User: The target is a bacterial YbjN domain-containing protein: MVTREDIQSFIDRLDGMVQEVEEVQPGLWLIQTSESAEVVVHFNPSVVVLRVRVMEPPADESRRRELYRELLELNASDLVHGSYGLEGDHVVLTDALELESLDFSEFQASFDSILLALASHMGALAPYRER
The starting nanobody, numbered sequentially along its chain, is: QVQLQESGGGLVQPGGSLRLSCAASGRIDSDYTVSWFRQAPGKEREFVAVAIWWLGRVFYADSVQGRFTVSRDDAKNTVYLQMNSLKPEDTAVYYCAIRRRLSSGRPATYWGQGTQVTVSS

The predicted pose of the binder on its target:
């Protein structure tokens, strides 16, 4: 069974992708990446969850509807890992990994994939940030 | 530049309630992270709660789970810590801290000065 200490070790091995890491309490890490993304890693019973801040939806209802359609389409056709969702006042990209037999390569693949998706989708989502 | 001011501390009997406020001056986006810590005399600073607003989640220390609640009022640029069912062990100076992302992408953390909470009969 993968432990909190194993997850800490995985995070340490991310080397050049991570600028700052703070474990605010056991099993909850706030990570600032080298490309200025903020990732929250949360160790839970049976899973570890990665969450990446994406954007605040626009105030205009019509533009929010267009954004949500775009996000659902990206979930269906373009994401390898994780999915976009709404949490609080923000669009968040989330991936959950089962701890049973989780290894570093799987953890790294999730971490890299969601950050790459965020970066590659920034252009498509940019129109919805400016209102 | 952001300045934080805690208030609402005081003396209360066991079982009582207090609401602490953390008022921010200056410009803050709504997607910040706020933390509450406390420090009793002769002890190290202890984590109480962290609210990650862009995630819509609040995480609490086990010792306060179910008794304390973090909330905010965006119009007043203020964060609250509602403390219920207070115990003598909750006696401490309480601090708020806000972490936000600057326009440069770098994180910045701002701390308040603290407010005293004393729980005694």
């Amino acid at each position: 069974m993968v432990t909190r200490e194993d997850i800490q070790s995985f995070i340490d091995r991310l080397d050049g992708m991570v600028q700052e890491v703070e474990e605010v309490q056991p099993g909850l890490w706030l990570i600032q990446t080298s490309e200025s993304a903020e990732v929250v890693v949360h160790f839970n019973p049976s899973v570890v969850v990665l969450r990446v801040r994406v954007m605040e939806p626009p105030a205009d209802e019509s533009r929010r509807r267009e954004l949500y359609r775009e996000l659902l389409e990206l979930n269906a056709s373009d994401l390898v890992h994780g999915s976009y969702g709404l949490e609080g006042d923000h669009v968040v990209l989330t991936d959950a990994l089962e701890l049973e037999s989780l290894d570093f390569s799987e953890f790294q693949a999730s971490f890299d994939s969601i950050l790459l998706a965020l970066a590659s989708h920034m252009g498509a989502l940019a129109p919805y940030r400016e209102r | 530049q952001v300045q934080l001011q805690e208030s609402g501390g005081g003396l209360v009997q066991p079982g009582g309630s207090l609401r602490l406020s953390c008022a921010a001056s200056g410009r803050i986006d709504s997607d910040y992270t706020v933390s509450w810590f406390r420090q009793a005399p002769g002890k190290e600073r202890e984590f109480v709660a962290v609210a990650i607003w862009w995630l819509g989640r609040v995480f609490y220390a086990d010792s306060v789970q179910g008794r304390f609640t973090v909330s905010r009022d965006d119009a007043k640029n203020t964060v609250y810590l509602q403390m219920n069912s207070l115990k003598p062990e909750d006696t401490a100076v309480y601090y708020c801290a806000i972490r936000r992302r600057l326009s440069s992408g770098r994180p910045a953390t701002y701390w308040g000065q603290g407010t005293q909470v004393t729980v005694s009969s």

Expert: Every structure and binding outcome here is a prediction, with nothing measured.

User: What happens with W54V and P107H in the nanobody?

Expert: Predicted binding is much weaker, so the starting design remains the current lead. In CDR2, W54 lies against target E38, V40, V52, R53, H90 and V92, while P107 in CDR3 only grazes target E20. The model cannot place the variant reliably. Valine is probably too small to cover the tryptophan's patch, though P107H may contribute.

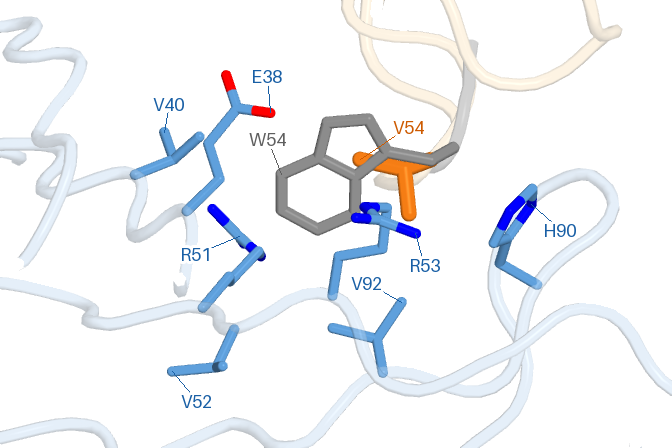
W54V overlaid on the earlier pose near target V40, R53 and H90, with the old side chain gray, the new one orange and target residues blue. These views use one predicted model apiece and draw its polar contacts as dashes; the discussion ignores those that don't recur across predictions.

User: How about L55Y with R57I?

Expert: This variant is far less likely to bind, by the model. In the lead's CDR2, L55 rests on target V40, R51 and V92, and R57 forms a salt bridge with target E87 despite sitting near the positive R51. No dependable pose emerges. Tyrosine may crowd the leucine's site, and isoleucine cannot supply a salt bridge.

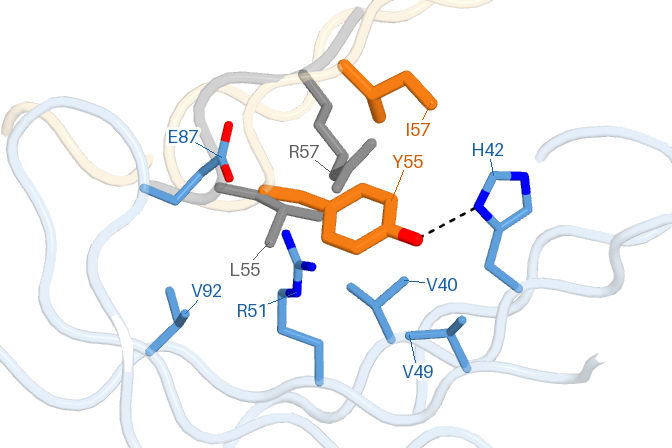
L55Y and R57I beside target V40, R51, E87 and V92.

User: And D31S with R99E?

Expert: The pair is expected to hurt binding badly. It removes the charges needed for two salt bridges, from CDR1's D31 to target R53 and from CDR3's R99 to target E20. The variant's placement is uncertain, but glutamate at 99 would plausibly be repelled by that acidic part of the target.

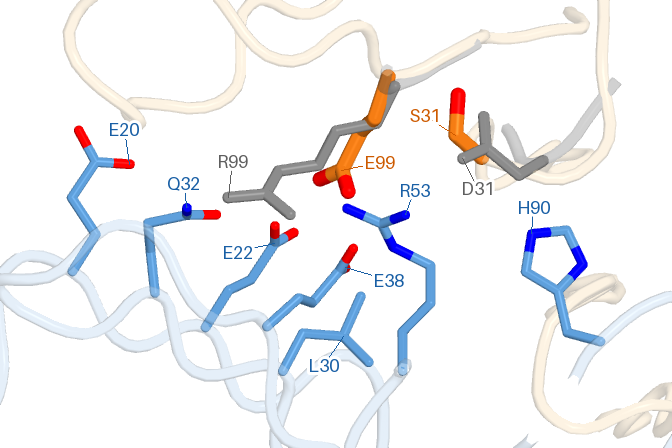
D31S and R99E overlaid on the earlier pose near target E20, E22, R53 and H90.

User: What do R101P and T109H do?

Expert: They are predicted to improve binding, and this variant becomes the current lead. In CDR3, T109 has no stable contact, whereas H109 hydrogen bonds to target E22. Position 101 stays marginal, brushing target E38 instead of Q32 and S36, while the neighboring L102 gains a backbone hydrogen bond to target Q32. Histidine's reach and a loop stiffened by proline could both help.

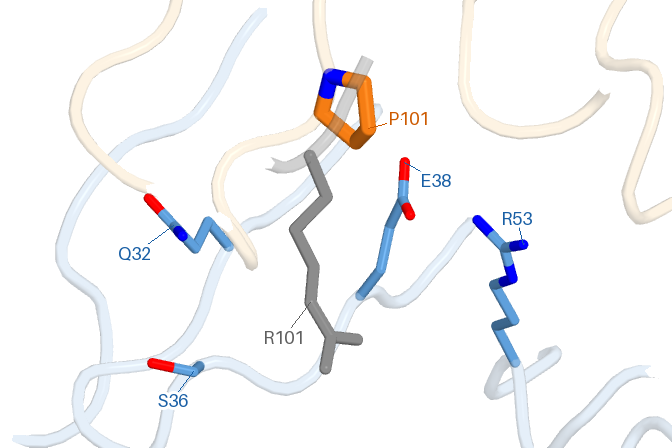
R101P near target Q32, S36, E38 and R53.

User: What follows from W53F, P101R, L102A and H109T?

Expert: Predicted binding is weaker, so the lead stands. Both recent mutations are reversed, and the hydrogen bonds from binder H109 to target E22 and from binder L102 to target Q32 disappear. Those losses probably outweigh F53's faint new contact with target H90.

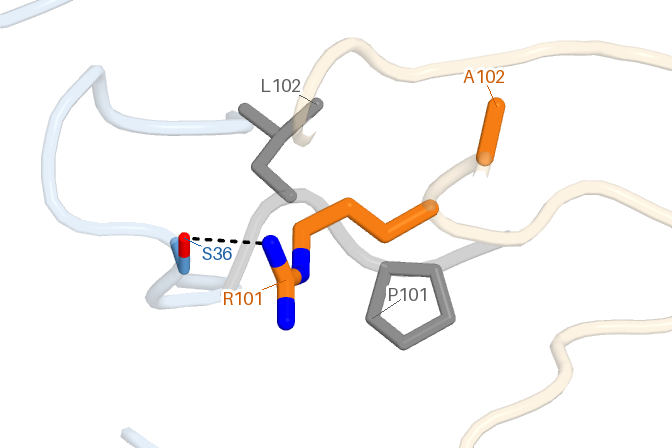
L102A and P101R near target S36, with the old binder overlaid on the new pose.

User: How does the model treat D31A, L55V, P101D and L102F?

Expert: It finds binding much less likely and gives no reliable pose. Alanine cannot keep D31's salt bridge to target R53, and valine has less reach than L55 toward target V40, R51 and V92. D101 may also bring a negative charge near target E38. With L102 changing too, the cause cannot be isolated.

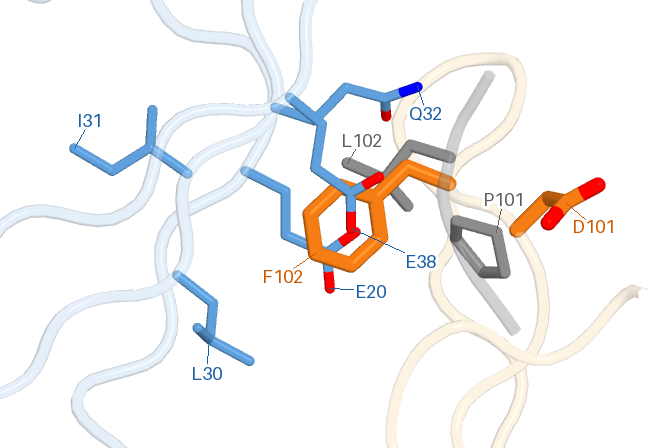
L102F and P101D overlaid on the earlier pose near target E20, L30, Q32 and E38.

User: What about L55D and F59H?

Expert: These are predicted to impair binding. D55 gains a salt bridge with target R51, but gives up leucine's packing on V40 and V92 and approaches the negative E87. H59 keeps F59's contact with target L28 but loses H42. The salt bridge from binder D31 to target R53 also goes. New charge pairing apparently does not repay these losses.

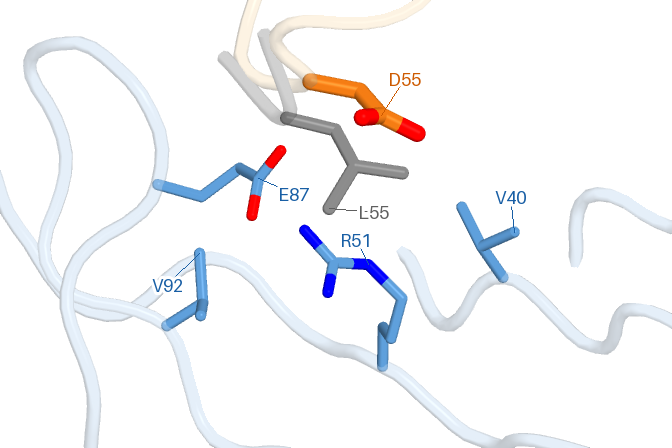
L55D among target V40, R51, E87 and V92.

User: And I52V with R57H?

Expert: The variant is less likely to bind, by the model. I52 sits against target V40, whereas the shorter valine only skims V40 and L30. H57 has no lasting contact to replace arginine's salt bridge with target E87. Either change could loosen CDR2's hold.

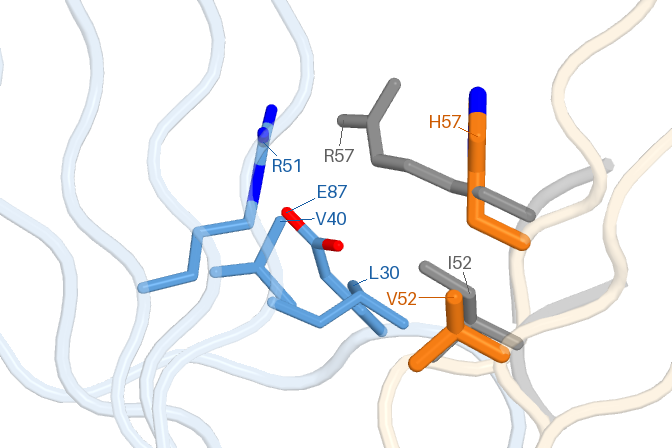
I52V and R57H near target L30, V40, R51 and E87.

User: What comes of W54K, R57N, F59N and L102S?

Expert: Predicted binding falls sharply, with no trustworthy pose. In the lead, W54 covers the target patch around V40 and V92, F59 meets target L28 and H42, and L102 rests on target Q32. Making all three polar probably strips away packing, while asparagine cannot maintain R57's salt bridge.

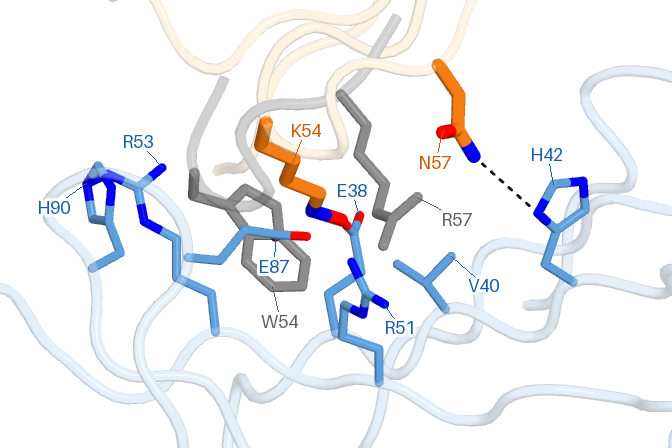
W54K and R57N beside target E38, V40, R51, R53 and E87.

User: How do V50I and F59I fare?

Expert: They are expected to hurt binding greatly. Binder V50 only brushes target V24 and L28, while F59 packs against L28 and H42. The variant has no clear placement, so the reason is tentative: a branched side chain may substitute poorly for the flat ring, or I50 may crowd it.

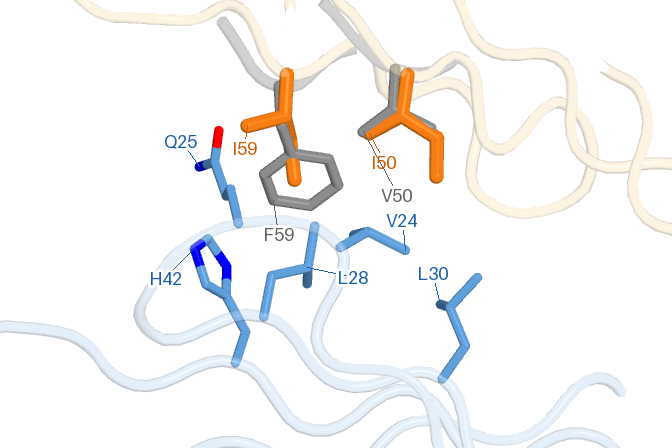
F59I and V50I near target V24, L28 and H42.

User: What about R57K with F59L?

Expert: Binding is far less likely, by the model. K57 loses the salt bridge to target E87 yet stays near the positive R51. L59 touches target Q25 and H42 but leaves L28, and binder L55 comes off target V40. Chemically similar replacements seem to disturb CDR2's fit, despite some new contacts elsewhere.

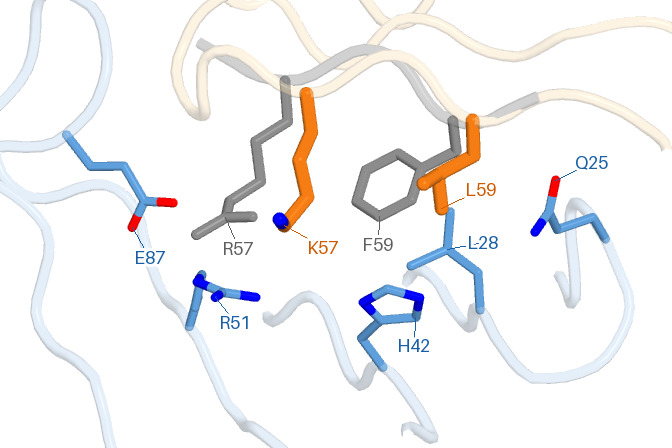
F59L and R57K beside target Q25, L28, H42, R51 and E87.

User: And S30D with P107V?

Expert: Predicted binding is stronger, making this the current lead. D30 keeps serine's hydrogen bond to target H90 and adds packing there, although it lies near the negative E56. V107 rests on target Q32, where proline rests on E20. Binder R99 gains a salt bridge with target E38, while L102 loses its backbone bond to Q32. The gain could come from either mutation.

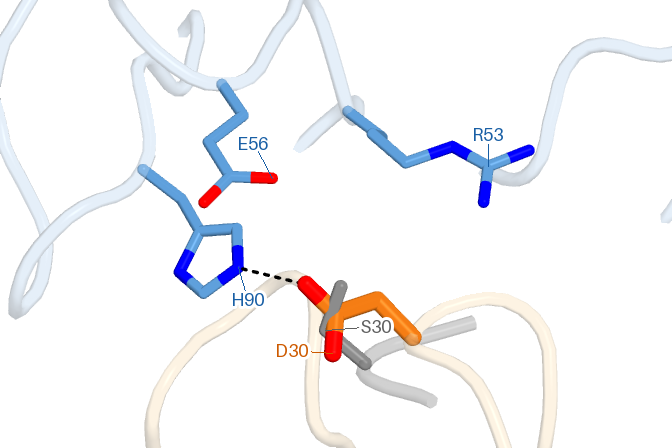
S30D near target R53, E56 and H90.

User: What happens with D30S, W53F, R57E and S104N?

Expert: Together they are expected to help binding, and all four carry into the new lead. E57 forms a salt bridge with target R51, whose charge matches the old arginine's, though the like-charge neighbor is now E87. Restored S30 hydrogen bonds to target R53 and H90 without putting a negative charge by E56. F53 and N104 make little or no contact. Better charge matching is a plausible explanation, but no mutation is tested alone.

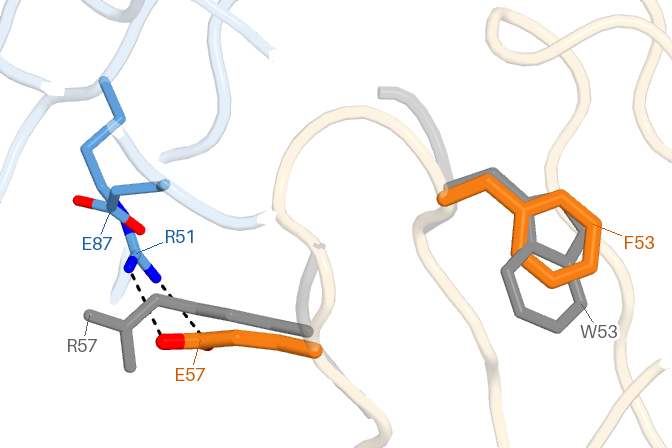
R57E and W53F with target R51 and E87.

User: How about S30N and G105D?

Expert: The model predicts weaker binding. N30 hydrogen bonds to target E56 in place of serine's bonds to R53 and H90. D105 packs on target Q19 and S34 and hydrogen bonds to S36, where glycine makes only glancing contacts. Losing serine's bonds or glycine's flexibility may cost more than these additions bring.

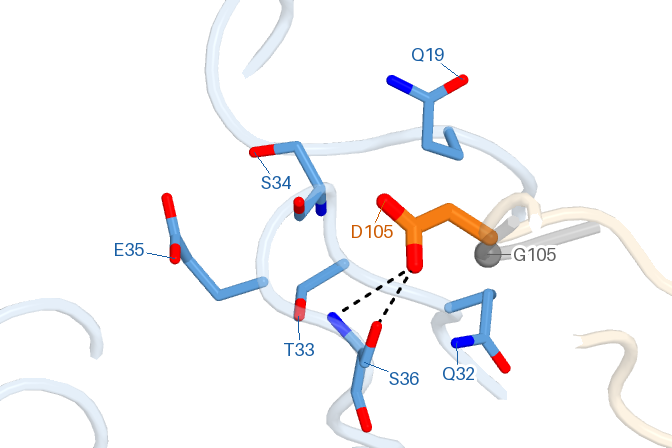
G105D beside target Q19, S34 and S36.

User: What do L102D and R106K do?

Expert: They are predicted to impair binding severely. R106 packs against target E20 and forms a salt bridge with it, whereas K106 merely grazes Q19. D102 loses leucine's faint touch on target S36. Hydrogen bonds from binder S30 to target H90 and binder H109 to target E22 also vanish. Arginine's broad charged group may anchor CDR3 better than lysine, though D102 could share the blame.

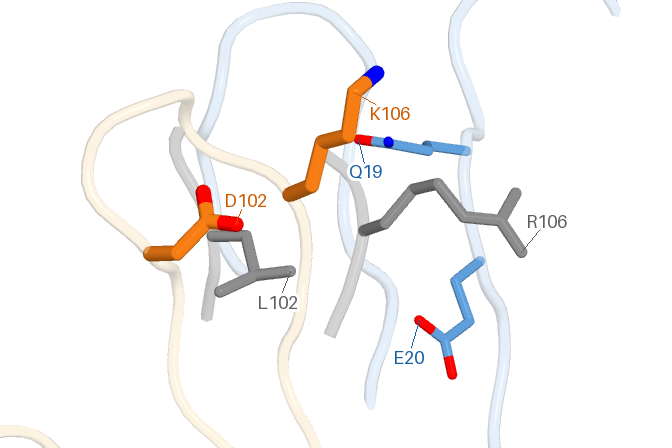
R106K and L102D near target Q19 and E20.

User: And T33V with G105Y?

Expert: This pair is expected to hurt binding. V33 keeps threonine's packing on target L30, and Y105 adds packing on target Q19, S34 and S36. However, binder W54 loses its hydrogen bond and packing with target E38. Both variants replacing G105 add local contacts yet fare worse, which suggests a role for glycine, although each carries a second mutation.

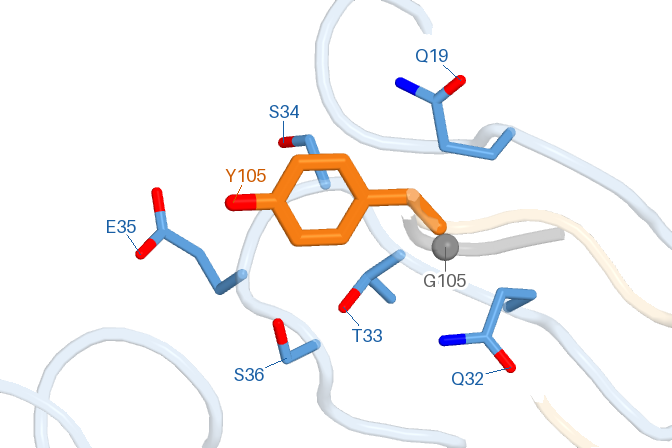
G105Y beside target Q19, S34 and S36.

User: What about V107L and H109T?

Expert: Predicted binding is much weaker, and the pose shifts. L107 leaves valine's site on target Q32 to pack on E38 and form backbone hydrogen bonds with S36. T109 loses the bond to target E22, while binder T33 and F47 move off target L30 and Q25. The new contacts apparently fail to compensate for those displaced.

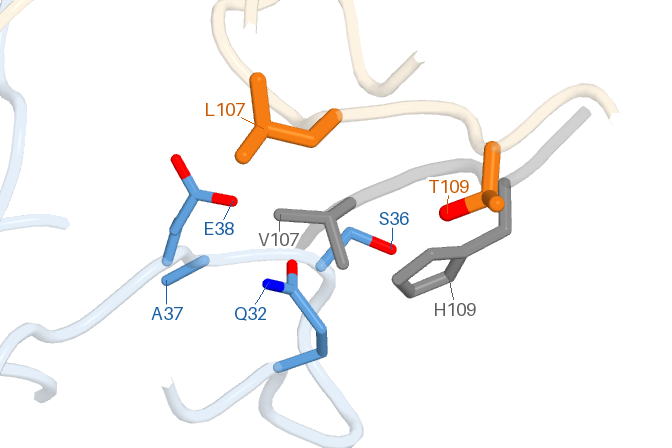
V107L and H109T near target Q32, S36 and E38, with the old binder overlaid on the new pose.

User: Which design is best overall?

Expert: The lead formed by D30S, W53F, R57E and S104N is best, and it is far more likely to bind than the start, by the model. Its net mutations are W53F, R57E, R101P, S104N, P107V and T109H.

Its sequence is: QVQLQESGGGLVQPGGSLRLSCAASGRIDSDYTVSWFRQAPGKEREFVAVAIFWLGEVFYADSVQGRFTVSRDDAKNTVYLQMNSLKPEDTAVYYCAIRRPLSNGRVAHYWGQGTQVTVSS

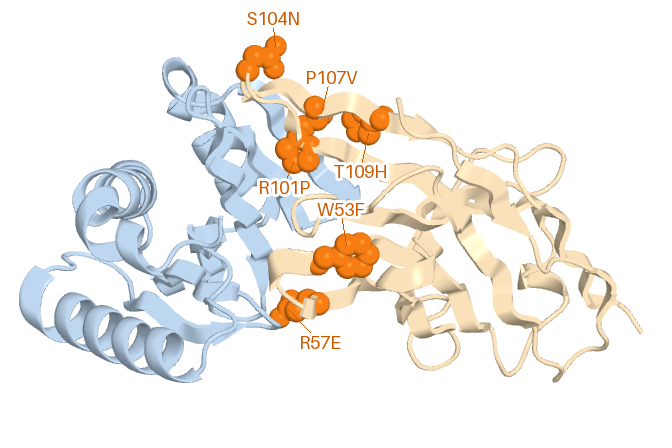
The whole final complex, with the target pale blue, the binder pale orange and side chains that differ from the start as orange spheres.

User: What does this target want from a binder?

Expert: The predictions favor a hydrophobic CDR2 against the target's strands: I52, a large aromatic W54 and L55 over the patch around target V40 and V92, with the F59 ring on target L28 and H42.

Around that core, they favor complementary charges and hydrogen bonds. Binder E57 pairs with target R51, and binder R99 and R106 meet the acidic target residues E22, E38 and E20. A small polar S30 bonds to target R53 and H90, H109 bonds to target E22, and a compact V107 rests on target Q32.

They disfavor shrinking the core side chains or making them polar, replacing those CDR3 arginines, enlarging G105 and returning H109 to threonine. Because every variant combines mutations, these preferences at single positions remain inferences.